Q: One lysine on a target strand meets both a helix and a strand of this 70-residue minibinder. The target is the stage 0 sporulation protein A homolog from [Bacteroides] pectinophilus: MDNNINIAICDDDENIMKRIVPVIESVYKEKYAEKGVGISFFYYRDGDKLVDNYIRDNIDVVFMDIELDNNVSGFEVAKRLGTIITDPGIVYMTNYDQYVYESFVCRPLGFIRKKSIEKDIWFAISSVQEYIMKKRRVVVFSDNSKKLAIQIDRVRIIEVYNHEMRLETDDNVISIRDQLSHHIKELQDCGFVTIYRGMMINLRYVADIRPYKVKLVNGRSIDISKDRYKSVQNEWMYYKMM

The starting binder, our first reference, is: MTPSDRAEERARELFAELRRRVPPRLLTQALGIAVDENDLSIKGQVSVPGKPMRPVRSADEAVAVLRELL

The two are predicted to dock like this:
Amino acid sequence: MDNNINIAICDDDENIMKRIVPVIESVYKEKYAEKGVGISFFYYRDGDKLVDNYIRDNIDVVFMDIELDNNVSGFEVAKRLGTIITDPGIVYMTNYDQYVYESFVCRPLGFIRKKSIEKDIWFAISSVQEYIMKKRRVVVFSDNSKKLAIQIDRVRIIEVYNHEMRLETDDNVISIRDQLSHHIKELQDCGFVTIYRGMMINLRYVADIRPYKVKLVNGRSIDISKDRYKSVQNEWMYYKMM
Amino acid sequence: MTPSDRAEERARELFAELRRRVPPRLLTQALGIAVDENDLSIKGQVSVPGKPMRPVRSADEAVAVLRELL
Repeated sequence: MDNNINIAICDDDENIMKRIVPVIESVYKEKYAEKGVGISFFYYRDGDKLVDNYIRDNIDVVFMDIELDNNVSGFEVAKRLGTIITDPGIVYMTNYDQYVYESFVCRPLGFIRKKSIEKDIWFAISSVQEYIMKKRRVVVFSDNSKKLAIQIDRVRIIEVYNHEMRLETDDNVISIRDQLSHHIKELQDCGFVTIYRGMMINLRYVADIRPYKVKLVNGRSIDISKDRYKSVQNEWMYYKMM
Repeated sequence: MTPSDRAEERARELFAELRRRVPPRLLTQALGIAVDENDLSIKGQVSVPGKPMRPVRSADEAVAVLRELL
């Protein structure tokens, strides 16, 4: 399972890179010696740069300083990321213990005290790896005699149209002759919810749910039937709490 | 192991190979690349924006076409 992981470090002090990068690499190699795990590190001095480039740089996980320049909170930056993608993977970093309670409420993947980087990263990396594995799940679909392996977290919408299953991503649509009913449980485990018979959406891409509409992070709105509205909203609330 | 199960395993292996050799942003252009359960051959095409679809019959061909997008 050789995958490149894109890790963002968001901190106003660039010297953090010299301190944290070698430790992350060492811990990953020791715990997940399954080889071939490459890591690319992306440094962002401020939260605006992180948010603006998160999609472009294909960031998997963010190590986020809680105290950024000009009294900007890392918690606020994480909220802004949440408007782009549901449940971004965040590990918080801080010099001070007083933020521990606040980080717990935000449900991060981990919490790094800058005075204990080696110890705290050791524990956080297991949660990081589990998060990435979940987000990178592959679902195999059938198109007659052909098997297609799809990284399902990149699919926003699955819709049945003219007896074909359409899989929509950011920049591509593929149609296959498979039956959505065969995959509903697996897709639900991957964060999909049924909007109506023949359509599922990936909760990862939901920005908001209001009476009878789902708004996606790319600005699209999708109607929800009146009888499904409450269940869809509840599924989204559970997804966000996880 | 049935032919369907074997093709599924090969499809997962193919995707893992493409993920190792191609920048993640380009993998969505390879969604139409599949494994045929009858002979385990790779069948499909790479979708390139603004260009005709490019048929591919191997992982090496798929990687070559995808890297042309860089």

How is that lysine held?

A: Target K147 lies against binder A7 and A11, hydrogen-bonds to S4, and pairs backbones with V35. All structures and binding changes here are computed predictions, not laboratory measurements.

Q: Does E to D at position 8 of the binder raise, lower or preserve binding?

A: It lowers predicted binding. The shorter acid on the first helix keeps touching target V140 and adds a salt bridge to K147, but binder Q29 loses its hydrogen bond to target D171, which may outweigh the gain.

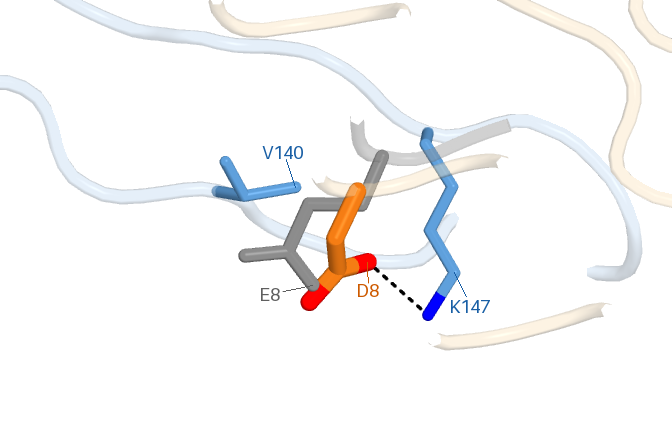
E to D at position 8, with the old side chain gray, the new one orange, and target V140 and K147 blue. Here and below, any dashes link polar atoms that lie close in one sampled model; only those that persist from model to model count as bonds in the text.

Q: What does E to D at position 37 do?

A: It weakens modelled binding. This loop residue keeps its backbone bond to target S145 and gains a salt bridge to K147, while binder T28 loses a hydrogen bond to target D171. Again, the added bridge seems insufficient.

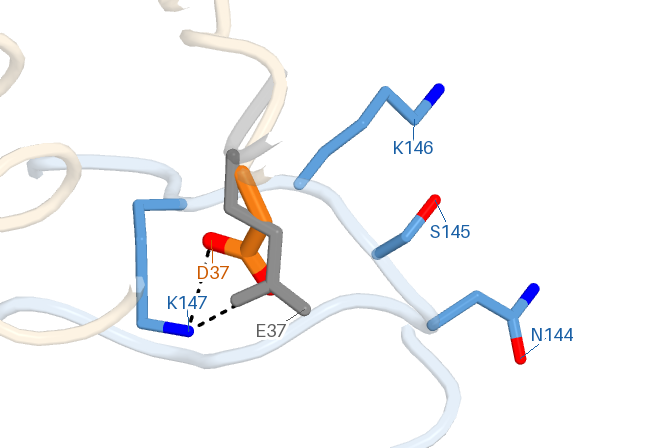
E to D at position 37, beside target S145 and K147.

Q: Tighter or looser after G to R at position 32?

A: Tighter, by prediction, and this candidate becomes the reference. Glycine on the first strand only grazes the target. Arginine rests on target L148, forms a salt bridge with D143 and hydrogen-bonds to the S175 backbone, apparently outweighing contacts lost at binder T28 and L31.

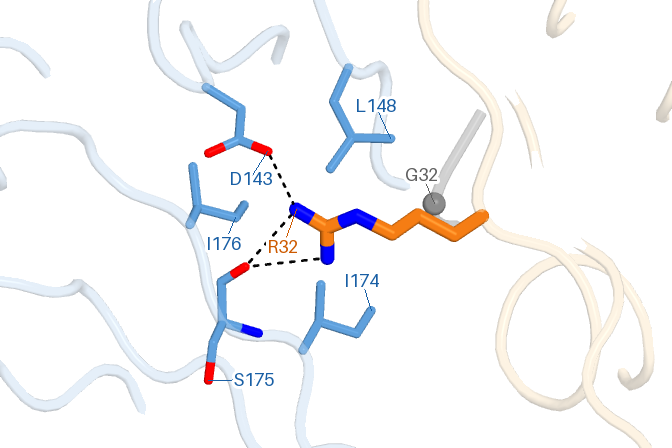
G to R at position 32, with target D143, L148 and S175.

Q: True or false: T to D at position 28 would favor binding over the reference.

A: False; predicted binding is about the same, so threonine stays. On the second helix, aspartate retains the backbone hydrogen bond to target N172 and adds a salt bridge to R154, perhaps only repaying the cost of stripping water from the charges.

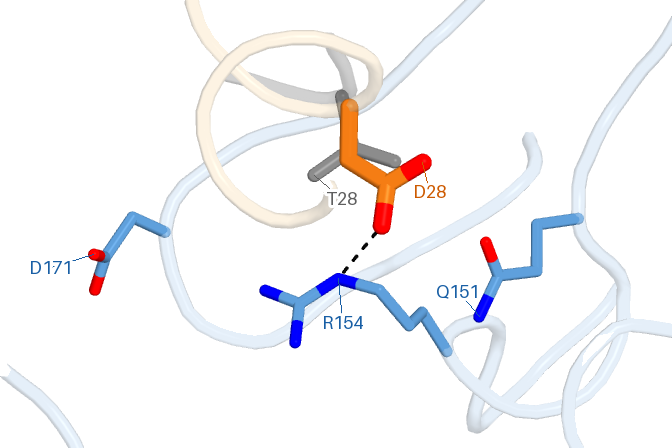
T to D at position 28, near target R154 and D171.

Q: Are E to Q at position 8 and P to R at position 24 together harmful or helpful?

A: Very harmful in the prediction. Binder E8 had rested on target V140, and P24 had brushed target N58 and R154. This candidate has no reliable placement, and neither mutation can be singled out.

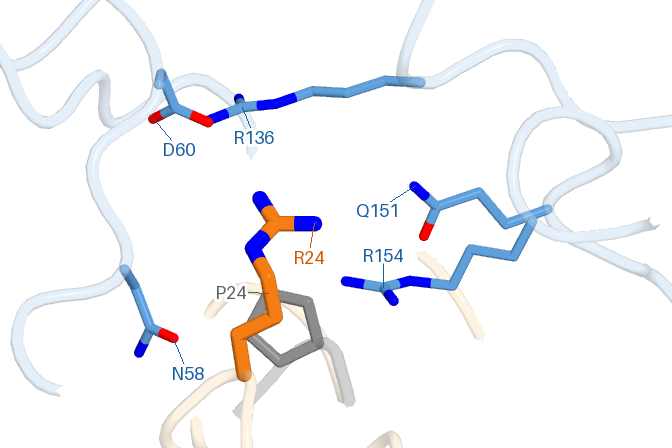
P to R at position 24, overlaid on the earlier pose near target N58 and R154.

Q: Does R to W at position 12 raise, lower or preserve binding?

A: It sharply lowers predicted binding. Arginine on the first helix lies against target V140 and hydrogen-bonds to the V138 backbone. No dependable pose emerges with tryptophan, whose rigid ring may be unable to do both.

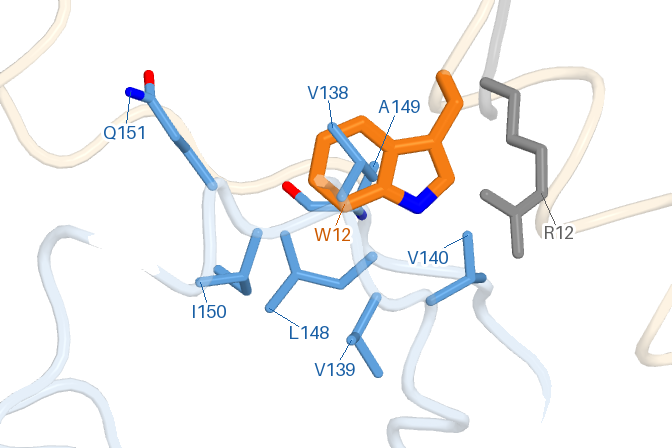
R to W at position 12, overlaid on the earlier pose near target V138 and V140.

Q: What does R to L at position 19 do?

A: It greatly weakens modelled binding. Leucine on the first helix still touches target R136 and removes a close pairing of positive charges, but it cannot make arginine's hydrogen bond to the target D2 backbone. That bond may matter more than the repulsion.

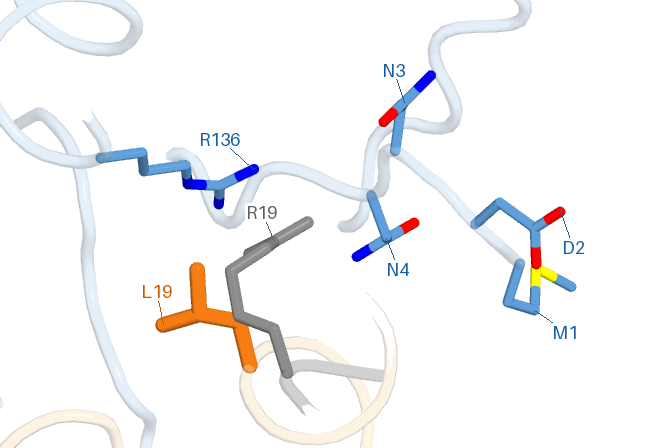
R to L at position 19, with target D2 and R136.

Q: Tighter or looser after F to Y at position 15 with R to E at position 25?

A: Tighter, as computed, and both mutations enter the reference. Tyrosine keeps the ring against target V138 and Q151 and adds a hydrogen bond to Q151. Glutamate settles against target R154, which the like-charged arginine hardly reached. Either or both could be responsible.

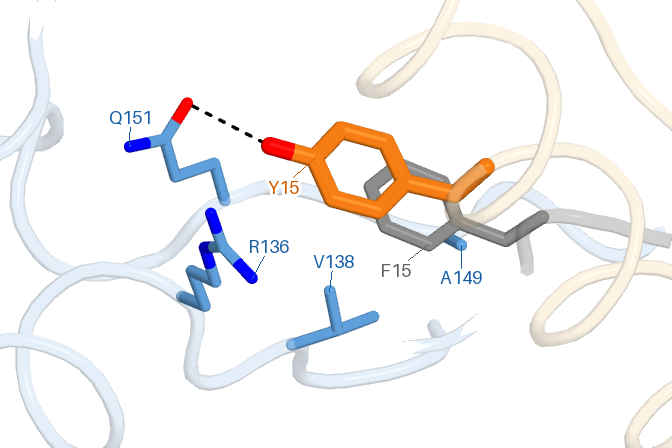
F to Y at position 15, with target V138 and Q151.

Q: True or false: R to Y at position 20 with P to Y at position 24 would favor binding.

A: False; predicted binding falls steeply. Binder R20 had leaned on the acidic target D2, while P24 made only glancing contact. With the new arrangement uncertain, contacts cannot apportion the loss.

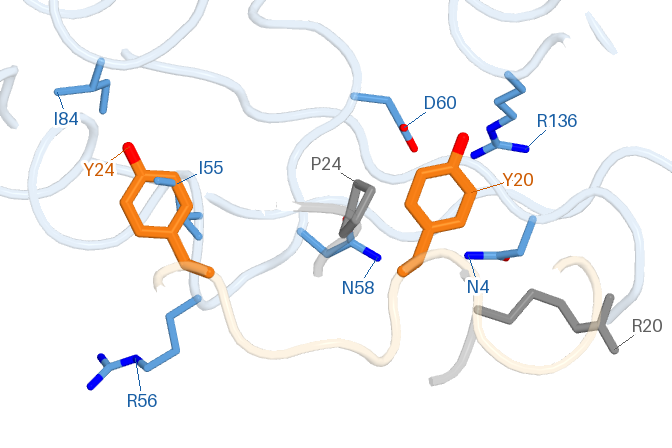
R to Y at position 20 and P to Y at position 24, overlaid on the earlier pose near target I55, N58 and R136.

Q: Is R to K at position 19 harmful or helpful?

A: It is predicted to be very harmful. In this reference, R19 touches target R136 and makes a backbone hydrogen bond with N58; lysine yields no trustworthy pose. Since leucine also fares badly, arginine's reach and broad polar tip may matter beyond its charge.

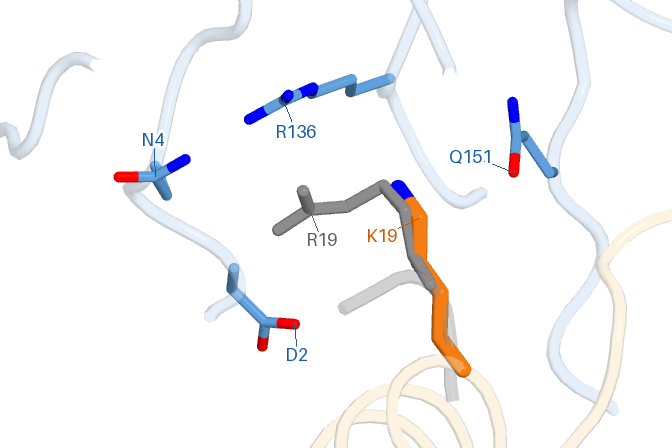
R to K at position 19, near target D2 and R136.

Q: On this newer reference, does R to W at position 12 raise, lower or preserve binding?

A: Again it lowers predicted binding sharply. Arginine still holds target V138 and V140, and tryptophan again leaves the placement unresolved. The mutations adopted in between offer no rescue.

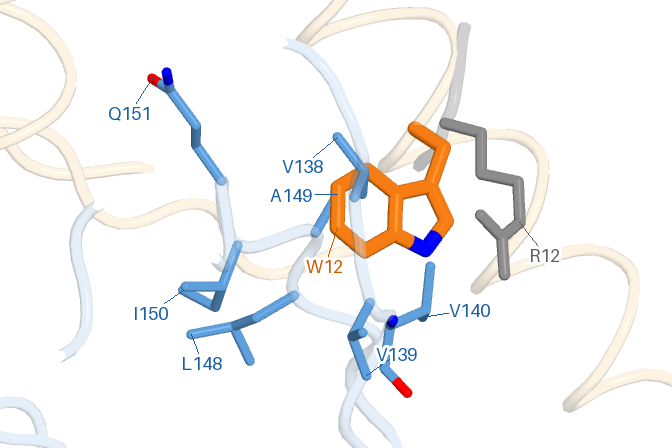
R to W at position 12, superimposed on the earlier pose beside target V138 and V140.

Q: What do Y to R at position 15 and R to E at position 67 do?

A: They weaken computed binding severely. The ring lying on target V138 and Q151 is gone, and no clear pose remains. Binder R67, on the third helix, had no lasting target contact, though reversing its charge could act indirectly.

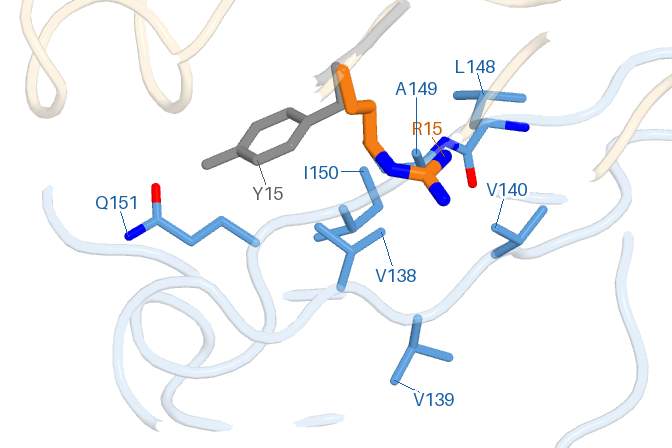
Y to R at position 15, overlaid on the earlier pose near target V138 and Q151.

Q: Tighter or looser after Y to R at position 15 with V to L at position 48?

A: Much looser, by prediction, with no reliable pose. Binder V48 sits in a loop without steady target contact. Both this candidate and the previous one lose the tyrosine, making that the likely cause, though neither isolates it.

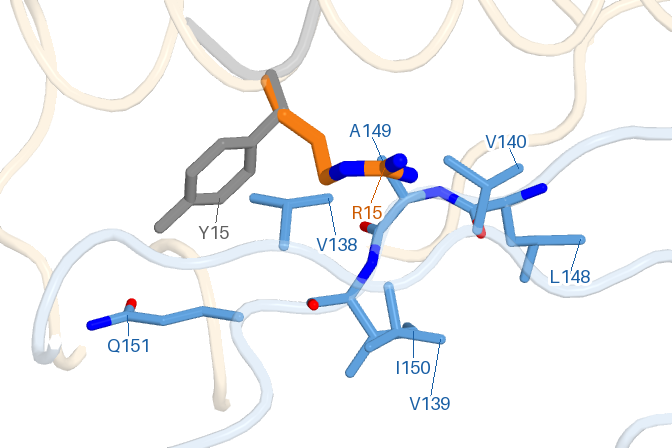
Y to R at position 15, superimposed on the earlier pose beside target V138, A149 and Q151.

Q: True or false: R to M at position 32 would favor binding.

A: False; it is expected to disfavor binding strongly. Methionine lies against target L148 and I174 but loses the D143 salt bridge and the S175 backbone bond. Glycine lacks those too, suggesting that arginine's polar tip supplies its advantage.

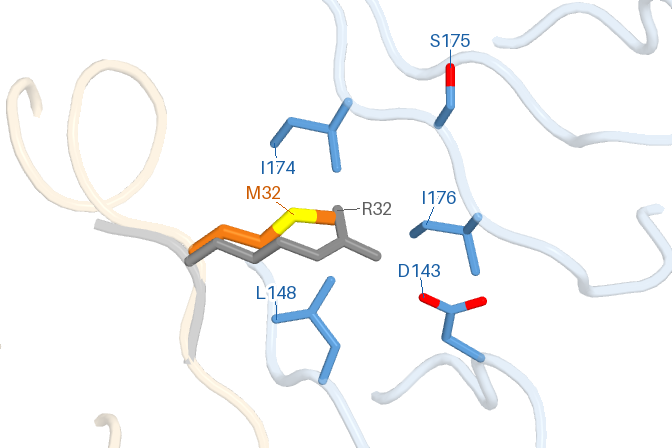
R to M at position 32, with target D143, L148 and I174.

Q: Is D to K at position 36 harmful or helpful?

A: Very harmful, as modelled. This strand aspartate only skims target S145 and K146, and the lysine candidate cannot be placed with confidence. Repulsion from target K146 is plausible, but the contacts alone do not explain the drop.

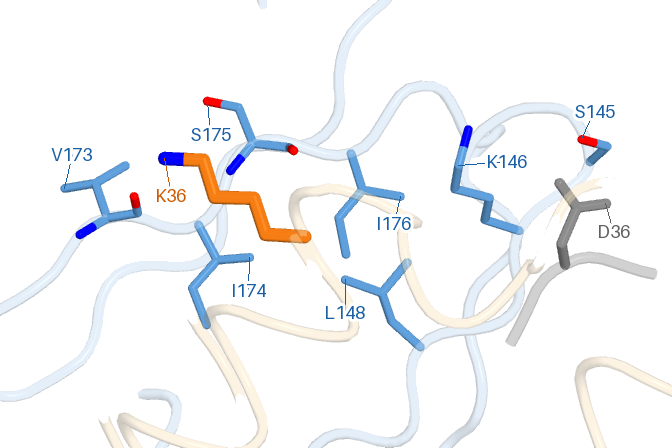
D to K at position 36, overlaid on the earlier pose near target S145 and K146.

Q: Do E to D at position 8 and A to K at position 11 raise, lower or preserve binding?

A: They lower predicted binding greatly. These positions had touched target V140 and K147. The binder now sits differently, its K11 forming a salt bridge with target E130 and touching M242. Lysine may fit poorly beside target K147, but the aspartate mutation was already unfavorable alone.

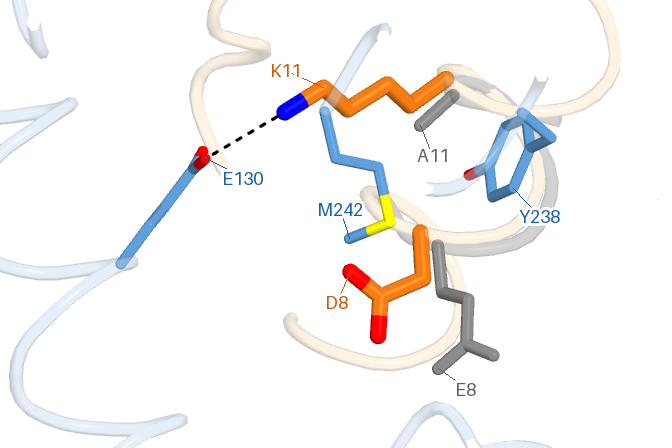
E to D at position 8 and A to K at position 11, with the old binder laid onto the new pose near target E130, Y238 and M242.

Q: What do P to I at position 24 and I to V at position 33 do?

A: They greatly weaken predicted binding and leave the pose uncertain. Both original residues only graze the target, so contacts explain little. Proline may help start the second helix, but it is never replaced alone.

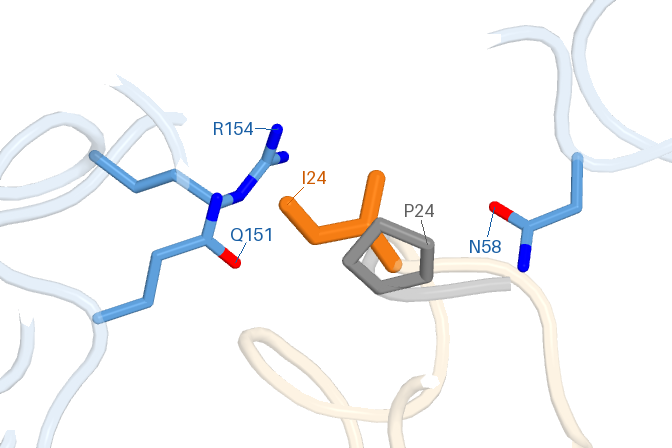
P to I at position 24, overlaid on the earlier pose near target N58, Q151 and R154.

Q: Tighter or looser after A to I at position 11 with D to A at position 36?

A: Far looser in the prediction, without a dependable pose. Isoleucine may crowd target K147 where alanine fits, or the acid near target K146 may be missed. The effects cannot be separated.

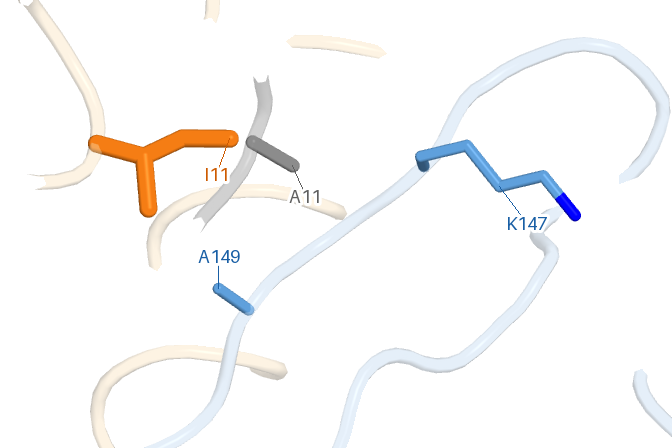
A to I at position 11, overlaid on the earlier pose near target K147 and A149.

Q: Which design is best overall?

A: The one combining G to R at position 32, F to Y at position 15 and R to E at position 25. It has a confidently modelled interface and far better predicted binding than the start: MTPSDRAEERARELYAELRRRVPPELLTQALRIAVDENDLSIKGQVSVPGKPMRPVRSADEAVAVLRELL

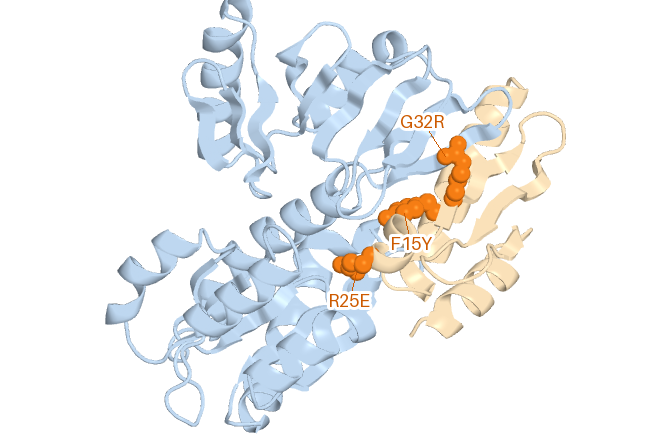
The final complex, with the target pale blue, the binder pale orange, and side chains that differ from the start as orange spheres.

Q: What does this target want from a binder?

A: The predictions favor backbone pairing of binder V35 and E37 with target K147 and S145, supported by side chains that both pack and hydrogen-bond. These are arginine at 32 for target D143, L148 and S175, arginine at 12 for target V138 and V140, and arginine at 19 beside target R136 and N58. They also favor, as a pair, tyrosine at 15 against target Q151 and glutamate at 25 against target R154.

They argue against replacing those arginines with hydrophobic residues, or even with lysine at 19, against shortening the glutamates at 8 and 37, and against lysine at 36. Less certainly, because the mutations come paired, they favor keeping a small residue at 11, a ring at 15 and proline at 24. An extra salt bridge does not by itself ensure better predicted binding.